# Mutating a nanobody at its interface with hemagglutinin HagB

The starting design is a nanobody (VHH) that rests against a largely helical, hydrophobic patch on its target, the hemagglutinin protein HagB from Flavobacteriales.

Target sequence: MKNLHFNSRITEVGDVANRLAVLYKGTTTLQDDAFLKNLLSEVQTQGDAITEAIKKDKAVSKLEDADAERDEAIRVLDKMLKAYEVFPVENTKAHGQKIATIFKKYGVKITEENYSSESNLIDSLLKELSASEVQASVTALSGVSEAIAQIRTTQEEFARLRLQYEEAFTENLSKVSASSLRKPLLGLINKKLIPYLVAMTLVDGAKYTAFADKVAKIIDDMNEVVKARGKKK

Starting nanobody sequence: EVQLVESGGGQVETGGSLRLSCQASGSVDTINFVAWFRQRPGKEREFVATILMFADFTTYGSSVKGRFTISRDNAKSTVYLQMNSLKPEDTAVYYCYAYLEDGESWGQGTQVTVSS

Modelled complex:
Amino acid sequence: MKNLHFNSRITEVGDVANRLAVLYKGTTTLQDDAFLKNLLSEVQTQGDAITEAIKKDKAVSKLEDADAERDEAIRVLDKMLKAYEVFPVENTKAHGQKIATIFKKYGVKITEENYSSESNLIDSLLKELSASEVQASVTALSGVSEAIAQIRTTQEEFARLRLQYEEAFTENLSKVSASSLRKPLLGLINKKLIPYLVAMTLVDGAKYTAFADKVAKIIDDMNEVVKARGKKK
Amino acid sequence: EVQLVESGGGQVETGGSLRLSCQASGSVDTINFVAWFRQRPGKEREFVATILMFADFTTYGSSVKGRFTISRDNAKSTVYLQMNSLKPEDTAVYYCYAYLEDGESWGQGTQVTVSS
């Protein structure tokens, strides 16, 4: 029986694990093997953990993208204000200097803060930029009102996605990444399950060979997927 | 690669005891399990006992269960087969077998003769 290929992707290892667990549950003749039952229970538990970790990683990726969008909106306003504060028309330059003075209290460096700190600083910046005494300067600078609106829009979207993430997952900040779960599950299959099945086919082939052959087929089919991926180079 | 060397075979009377040794050398950390097989005169090779390296698990062929005990000494890279209450039917060449991460290995065999 061949091992599951070490280059198998985390989603592929998880799929194999789930299929092996389903196969075992349908194998009524082996439910009395406590050692095998425990092995396949562990396979199922680790496969389920991969599935949940992938869901969390996709949600984290959406948050990272939303953060990048608000960071870019902040950088756009910074570039615009740097141009306006040296603008060759004196009235425009005066308005640019007024808005730039407010922005510089925060600076583009707020894009380097953690999510909570950045959100608080953006809210404070937007509050100052909404003040009545600032609005004449905002309207006098072409594109600045739109850049501020983009910062507000991207901030609101980030806050919405962050709240959805927190509601969907228990808020434990200590989390296991999907990538850290791949190697242990691969080891459970290759270094425990496979050798056990090989041993038990030697002990009682009549009882174990049919199941072992089905396990081998699941693994061999996945290994062909992995090999086909490498051949396109 | 893993090389296996059996020892401890010989002649013994019915009801006697022998201890076979299987010493492994080479990449011994790649061994997943060790098994003993035997070939009786005019018979096919048959399973005798196995021991897993990754768990506390041993099992035996029905003809030897209760009489034979497989064990290991990891410090010596050696697996033992304690054979008690020997019968003439236990007369065979005994082979050590190792299942590896990337293959298998067989010993050359050791003769056990049980006289009546």

Residues are numbered sequentially along each chain, not by an antibody scheme. All structures are predicted, and each effect comes from a computed assessment of the interface, not a measurement.

From the nanobody's CDR1 loop, Asn32 and Phe33 cover the target helix between Pro195 and Leu202. In CDR2, Leu52, Phe54, Ala55 and Phe57 gather around target Phe35 and Tyr196, while Thr59 meets target Val203. Framework residues Phe37 and Phe47 lie against target Leu202. In CDR3, Tyr99 reaches both the helix and the target's N-terminus, and Glu101 forms a salt bridge with target Lys191.

## Round 1. Phenylalanine 54 to isoleucine

Phe54 in CDR2 lies against target Lys192, Pro195 and Tyr196. Replacing it with isoleucine is expected to reduce affinity relative to the starting design. The variant cannot be placed reliably on HagB, so its contacts offer no explanation.

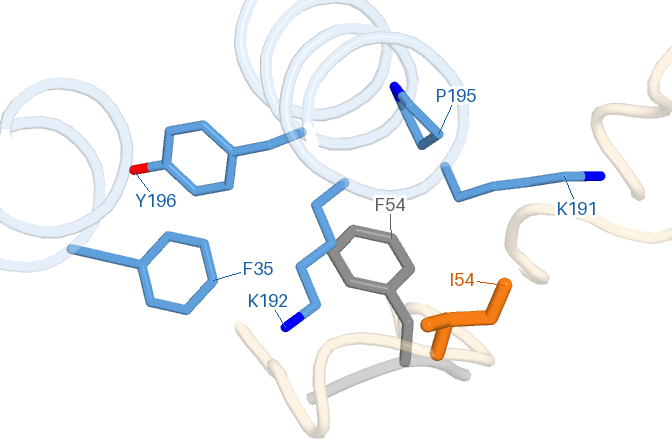
Phenylalanine 54 (gray) to isoleucine (orange), with target residues including Lys192, Pro195 and Tyr196 in blue. In every panel, a dashed line is a polar contact in that particular model; only those that persist from model to model count as bonds in the text.

## Round 2. Phenylalanine 57 to isoleucine

Phe57, also in CDR2, spans target Phe35, Tyr196 and Met200. The isoleucine variant is expected to be a weaker binder. Ile57 keeps only Phe35, and nearby contacts rearrange, suggesting that the shorter side chain cannot cover the same surface as the ring.

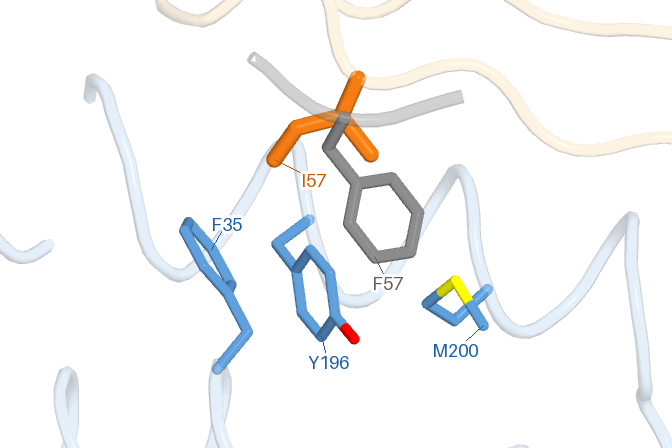
Phenylalanine 57 to isoleucine, beside target Phe35, Tyr196 and Met200.

## Round 3. Tyrosine 99 to isoleucine

Tyr99 in CDR3 touches target Pro195 and Val198 and hydrogen-bonds to the backbone of target Met1. Isoleucine here is expected to reduce affinity sharply. No dependable binding mode emerges, plausibly because both ring and hydroxyl are gone.

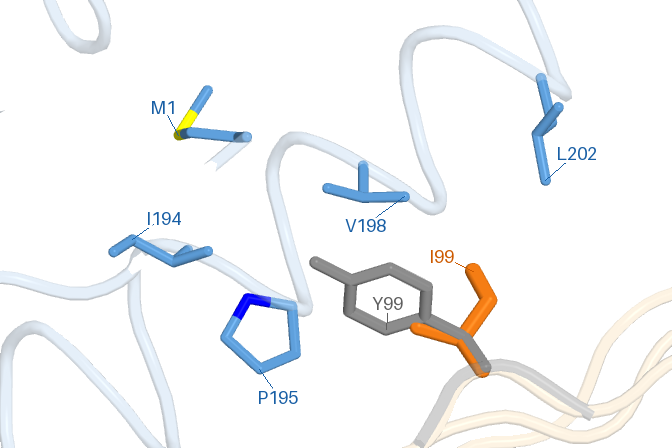
Tyrosine 99 to isoleucine, overlaid on the earlier pose near target Met1, Pro195 and Val198.

## Round 4. Leucine 52 to phenylalanine

Leu52 in CDR2 contacts target Phe35. With phenylalanine in its place, the nanobody is expected to be a weaker binder. Its placement becomes uncertain, so crowding by the larger ring is only a conjecture.

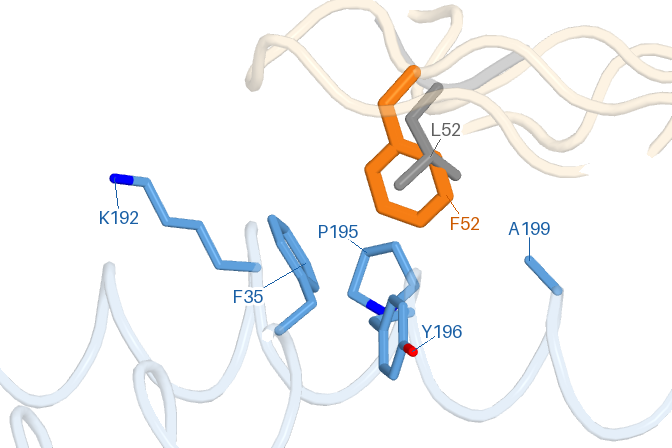
Leucine 52 to phenylalanine, near target Phe35, Pro195 and Tyr196.

## Round 5. Asparagine 32 to leucine

Asn32 in CDR1 rests on target Pro195. Mutation to leucine is expected to reduce affinity. Leu32 retains Pro195 and adds target Lys191, but this extra contact apparently does not compensate for removing a polar amide.

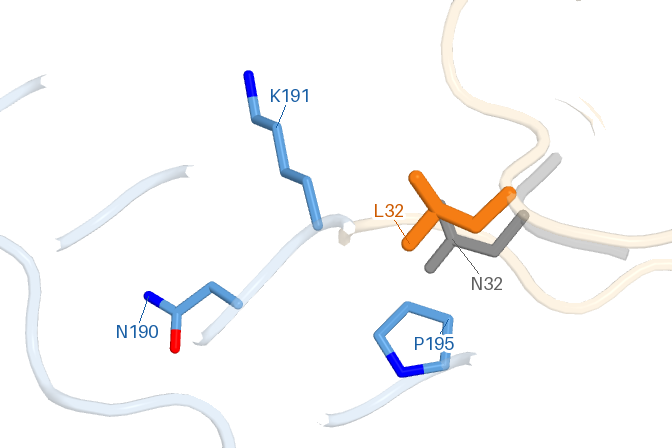
Asparagine 32 to leucine, with target Asn190, Lys191 and Pro195.

## Round 6. Asparagine 32 to glutamine

The same Asn32, against target Pro195, now becomes glutamine. This mutation is expected to enhance affinity and is carried forward in the best design so far. Gln32 still touches only Pro195, so the contacts leave the gain unexplained; a longer reach may simply position the amide better.

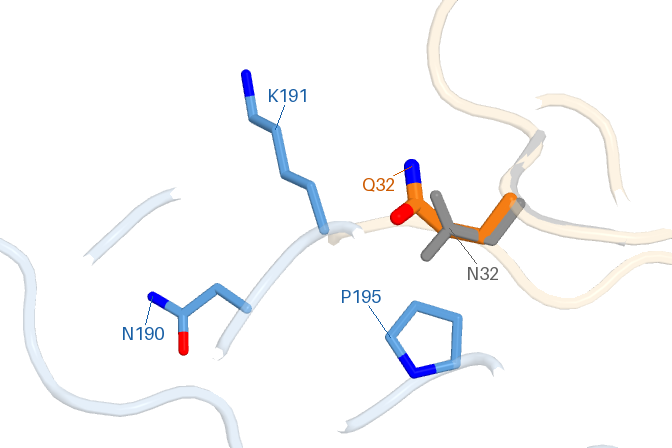
Asparagine 32 to glutamine, with target Asn190, Lys191 and Pro195.

## Round 7. Phenylalanine 33 to tyrosine

In the Gln32 design, Phe33 of CDR1 sits among target Pro195, Val198, Ala199 and Leu202. The tyrosine variant is expected to be a much weaker binder than that design. It finds no convincing orientation, perhaps because this nonpolar site offers the added hydroxyl neither room nor a partner.

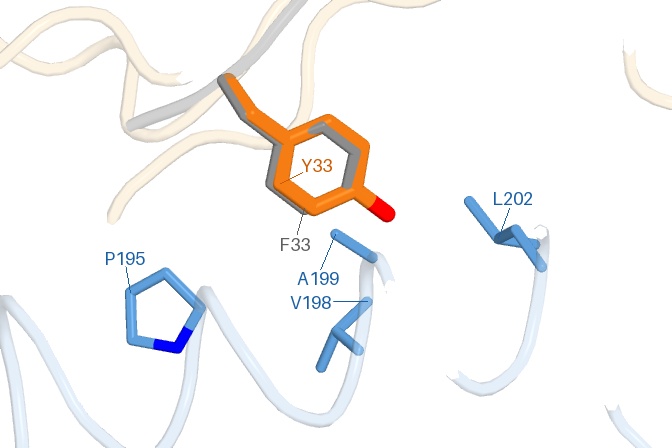
Phenylalanine 33 to tyrosine, overlaid on the earlier pose among target Pro195, Val198, Ala199 and Leu202.

## Round 8. Phenylalanine 57 to valine

Valine replaces the CDR2 ring that bridges target Phe35, Tyr196 and Met200. A weaker binder is expected. Like isoleucine, Val57 reaches only Phe35, which suggests that hydrophobicity without sufficient size is inadequate here.

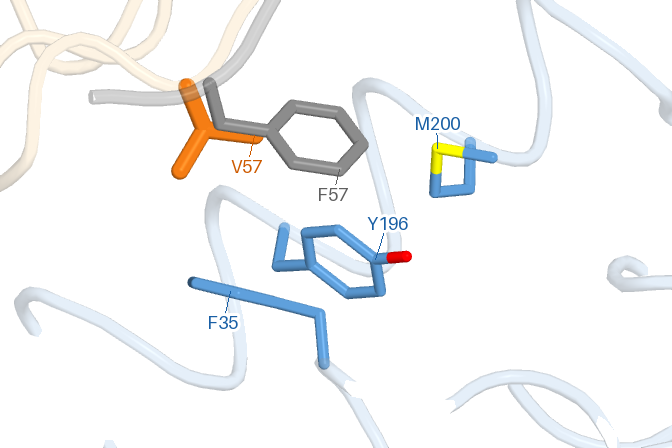
Phenylalanine 57 to valine, beside target Phe35, Tyr196 and Met200.

## Round 9. Tyrosine 99 to phenylalanine

In the best design so far, Tyr99 contacts target Pro195 and Val198, although its hydrogen bond to Met1 is not seen. Removing its hydroxyl is expected to reduce affinity. Phe99 keeps only Val198, and a new hydrogen bond from nanobody Gln32 to the backbone of target Asn190 does not offset the change. The hydroxyl may help seat the ring.

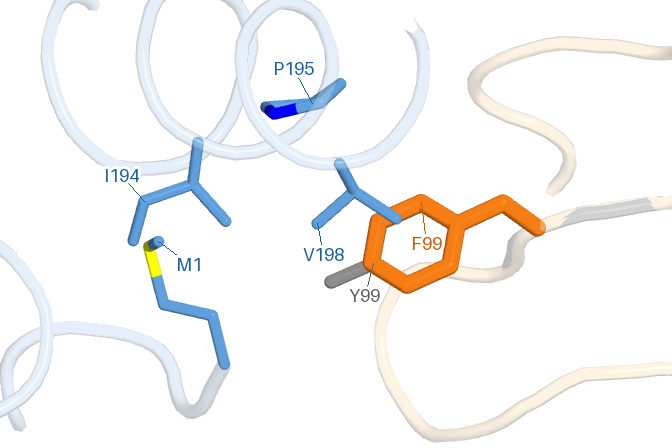
Tyrosine 99 to phenylalanine, near target Met1, Pro195 and Val198.

## Round 10. Phenylalanine 57 to glutamate

Phe57, in contact with target Phe35, Tyr196 and Met200, is exchanged for glutamate. The exchange is expected to reduce affinity greatly. Glu57 holds only Phe35, and nanobody Phe54 loses target Pro195. Placing a charge against a hydrophobic surface probably adds a desolvation cost to the lost packing.

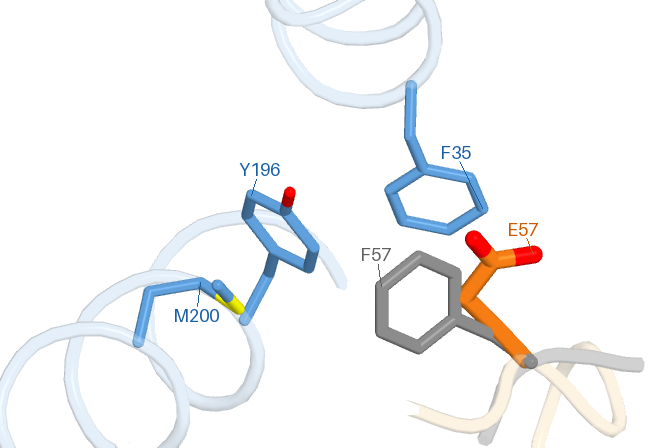
Phenylalanine 57 to glutamate, beside target Phe35, Tyr196 and Met200.

## Round 11. Tyrosine 97 to phenylalanine

Tyr97 in CDR3 only grazes target Leu202. With phenylalanine, affinity is expected to stay about the same, and tyrosine is retained. Phe97 makes the same glancing contact, so the hydroxyl seems to contribute little.

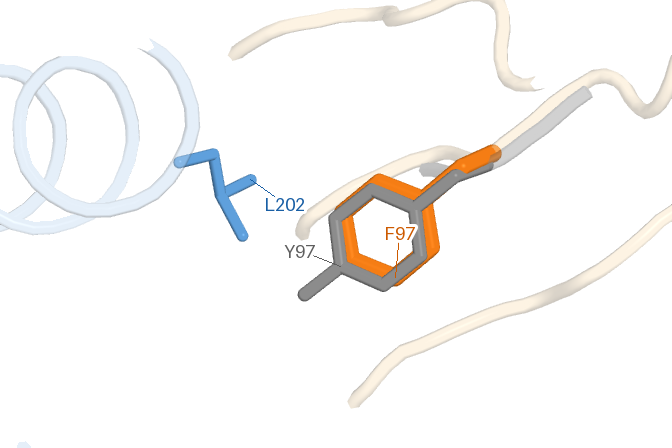
Tyrosine 97 to phenylalanine, next to target Leu202.

## Round 12. Tyrosine 99 to leucine

Leucine takes the place of Tyr99 over target Pro195 and Val198. The result is expected to be a far weaker binder. As with isoleucine, the complex is poorly defined; the milder penalty for phenylalanine suggests that a flat aromatic ring matters here.

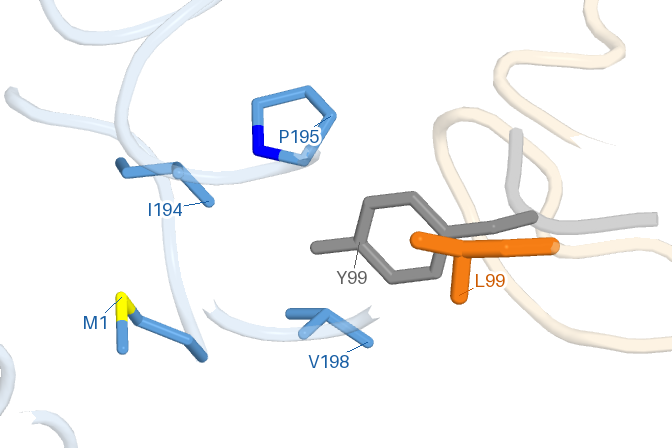
Tyrosine 99 to leucine, overlaid on the earlier pose near target Met1, Pro195 and Val198.

## Round 13. Glutamine 32 to valine

Gln32, which leans on target Pro195, is changed to valine. This is expected to reduce affinity substantially. No reliable contacts can be assigned, but together with leucine, the result suggests that this position prefers a flexible polar amide to an aliphatic group.

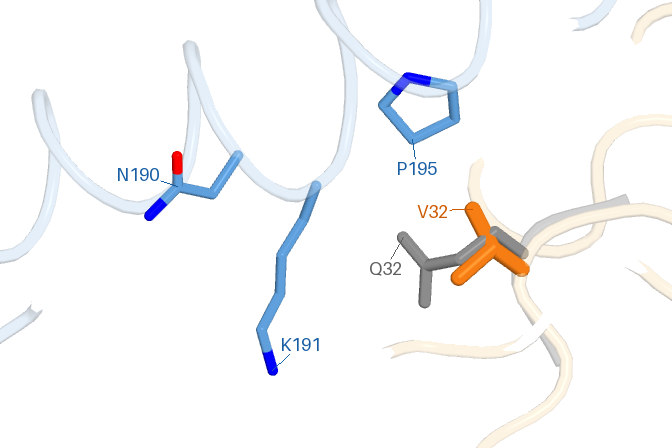
Glutamine 32 to valine, with target Asn190, Lys191 and Pro195.

## Round 14. Phenylalanine 57 to tyrosine

This mutation adds a hydroxyl to the ring lying across target Phe35, Tyr196 and Met200. Expected affinity is essentially unchanged, and Phe57 stays. Tyr57 keeps Phe35 and Tyr196 while losing Met200, and neighbouring contacts thin out. An aromatic ring reaching both target aromatics appears to be the main requirement.

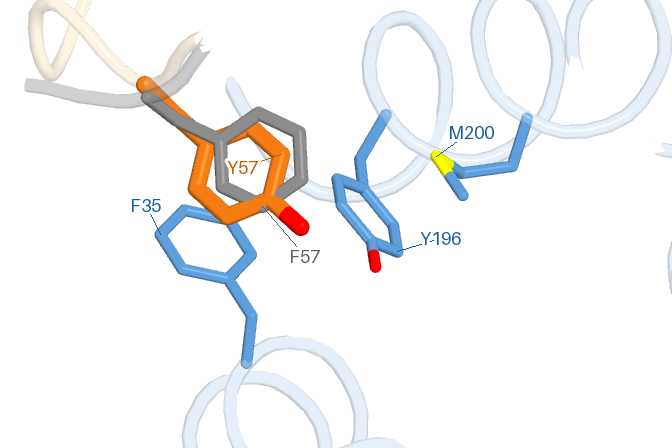
Phenylalanine 57 to tyrosine, beside target Phe35, Tyr196 and Met200.

## Round 15. Phenylalanine 33 to isoleucine

Phe33, set against target Pro195, Val198, Ala199 and Leu202, becomes isoleucine. A much weaker binder is expected. Ile33 falls short of Leu202, nanobody Phe54 and Tyr99 lose Pro195, and nanobody Ala55 loses target Phe35. The phenyl ring may therefore help seat all three loops.

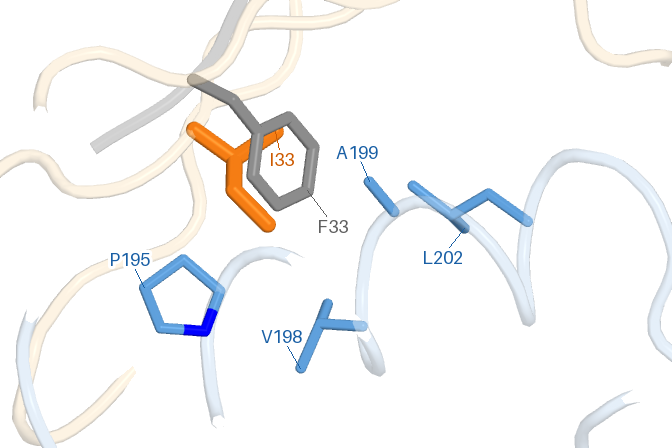
Phenylalanine 33 to isoleucine, among target Pro195, Val198, Ala199 and Leu202.

## Round 16. Alanine 55 to threonine

Ala55 in CDR2 touches target Phe35. Threonine is expected to enhance affinity, and it joins Gln32 in the best design so far. Thr55 keeps Phe35 and adds target Lys192, probably filling space that alanine leaves open. Nearby, nanobody Leu52 leaves Phe35, and nanobody Phe54 trades target Lys192 and Pro195 for Lys191.

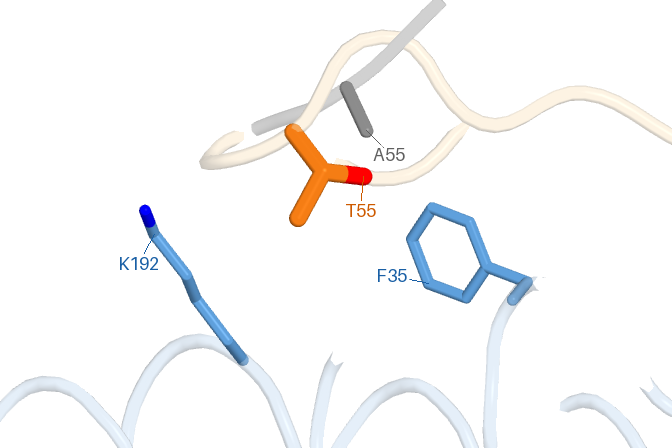
Alanine 55 to threonine, with target Phe35 and Lys192.

## Round 17. Phenylalanine 54 to asparagine

With Thr55 present, Phe54 rests only on target Lys191. The asparagine variant is expected to be a stronger binder and is kept. Asn54 preserves that contact and hydrogen-bonds to the Lys191 backbone, a likely source of the gain. Neither a phenylalanine nor an isoleucine side chain can make this bond, although the isoleucine result comes from a different background.

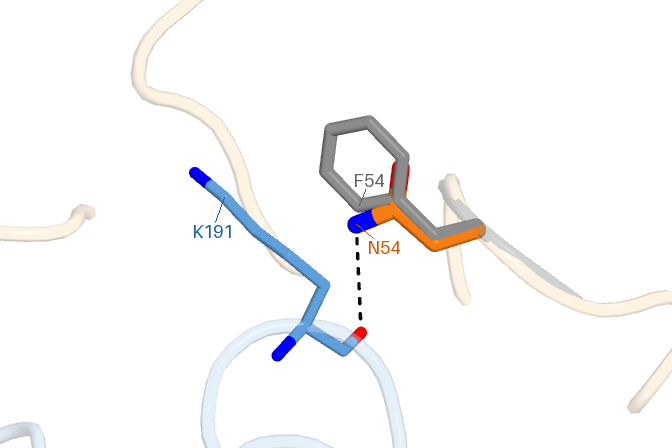
Phenylalanine 54 to asparagine, next to target Lys191.

## The final design and what HagB asks of a binder

The best design overall combines asparagine 32 to glutamine, alanine 55 to threonine and phenylalanine 54 to asparagine. It is expected to be a much stronger binder than the starting design, and its interface is predicted with confidence.

Final nanobody sequence: EVQLVESGGGQVETGGSLRLSCQASGSVDTIQFVAWFRQRPGKEREFVATILMNTDFTTYGSSVKGRFTISRDNAKSTVYLQMNSLKPEDTAVYYCYAYLEDGESWGQGTQVTVSS

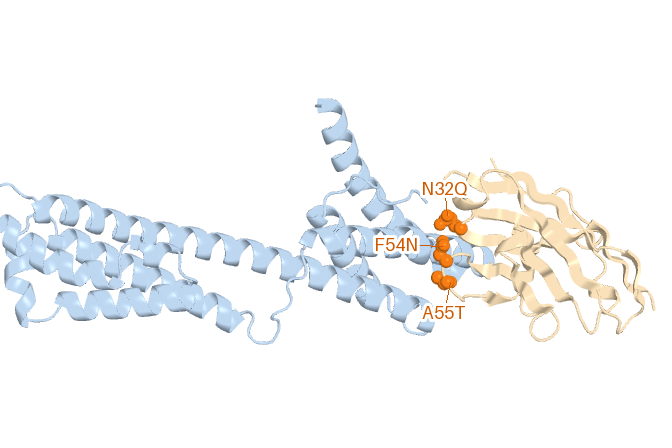
The final complex, with HagB in pale blue, the nanobody in pale orange and the mutated side chains Gln32, Asn54 and Thr55 as orange spheres.

The predictions favor an aromatic core on the binder: phenylalanine at 33 against the target helix from Pro195 to Leu202, phenylalanine or tyrosine at 57 across target Phe35 and Tyr196, and tyrosine at 99 over target Val198, where it again hydrogen-bonds to the Met1 backbone in the final model. Position 97 accepts either ring. The framework contacts of Phe37 and Phe47 and the Glu101 salt bridge also feature in the final interface, but their importance is untested.

Around this core, near target Lys191, Lys192 and Pro195, the predictions favor neutral polar side chains: glutamine at 32, threonine at 55 and, at least alongside that threonine, asparagine at 54. They argue against aliphatic replacements at 32, 33, 54, 57 and 99, a hydroxyl on the ring at 33, a negative charge at 57, and enlarging leucine 52 to phenylalanine.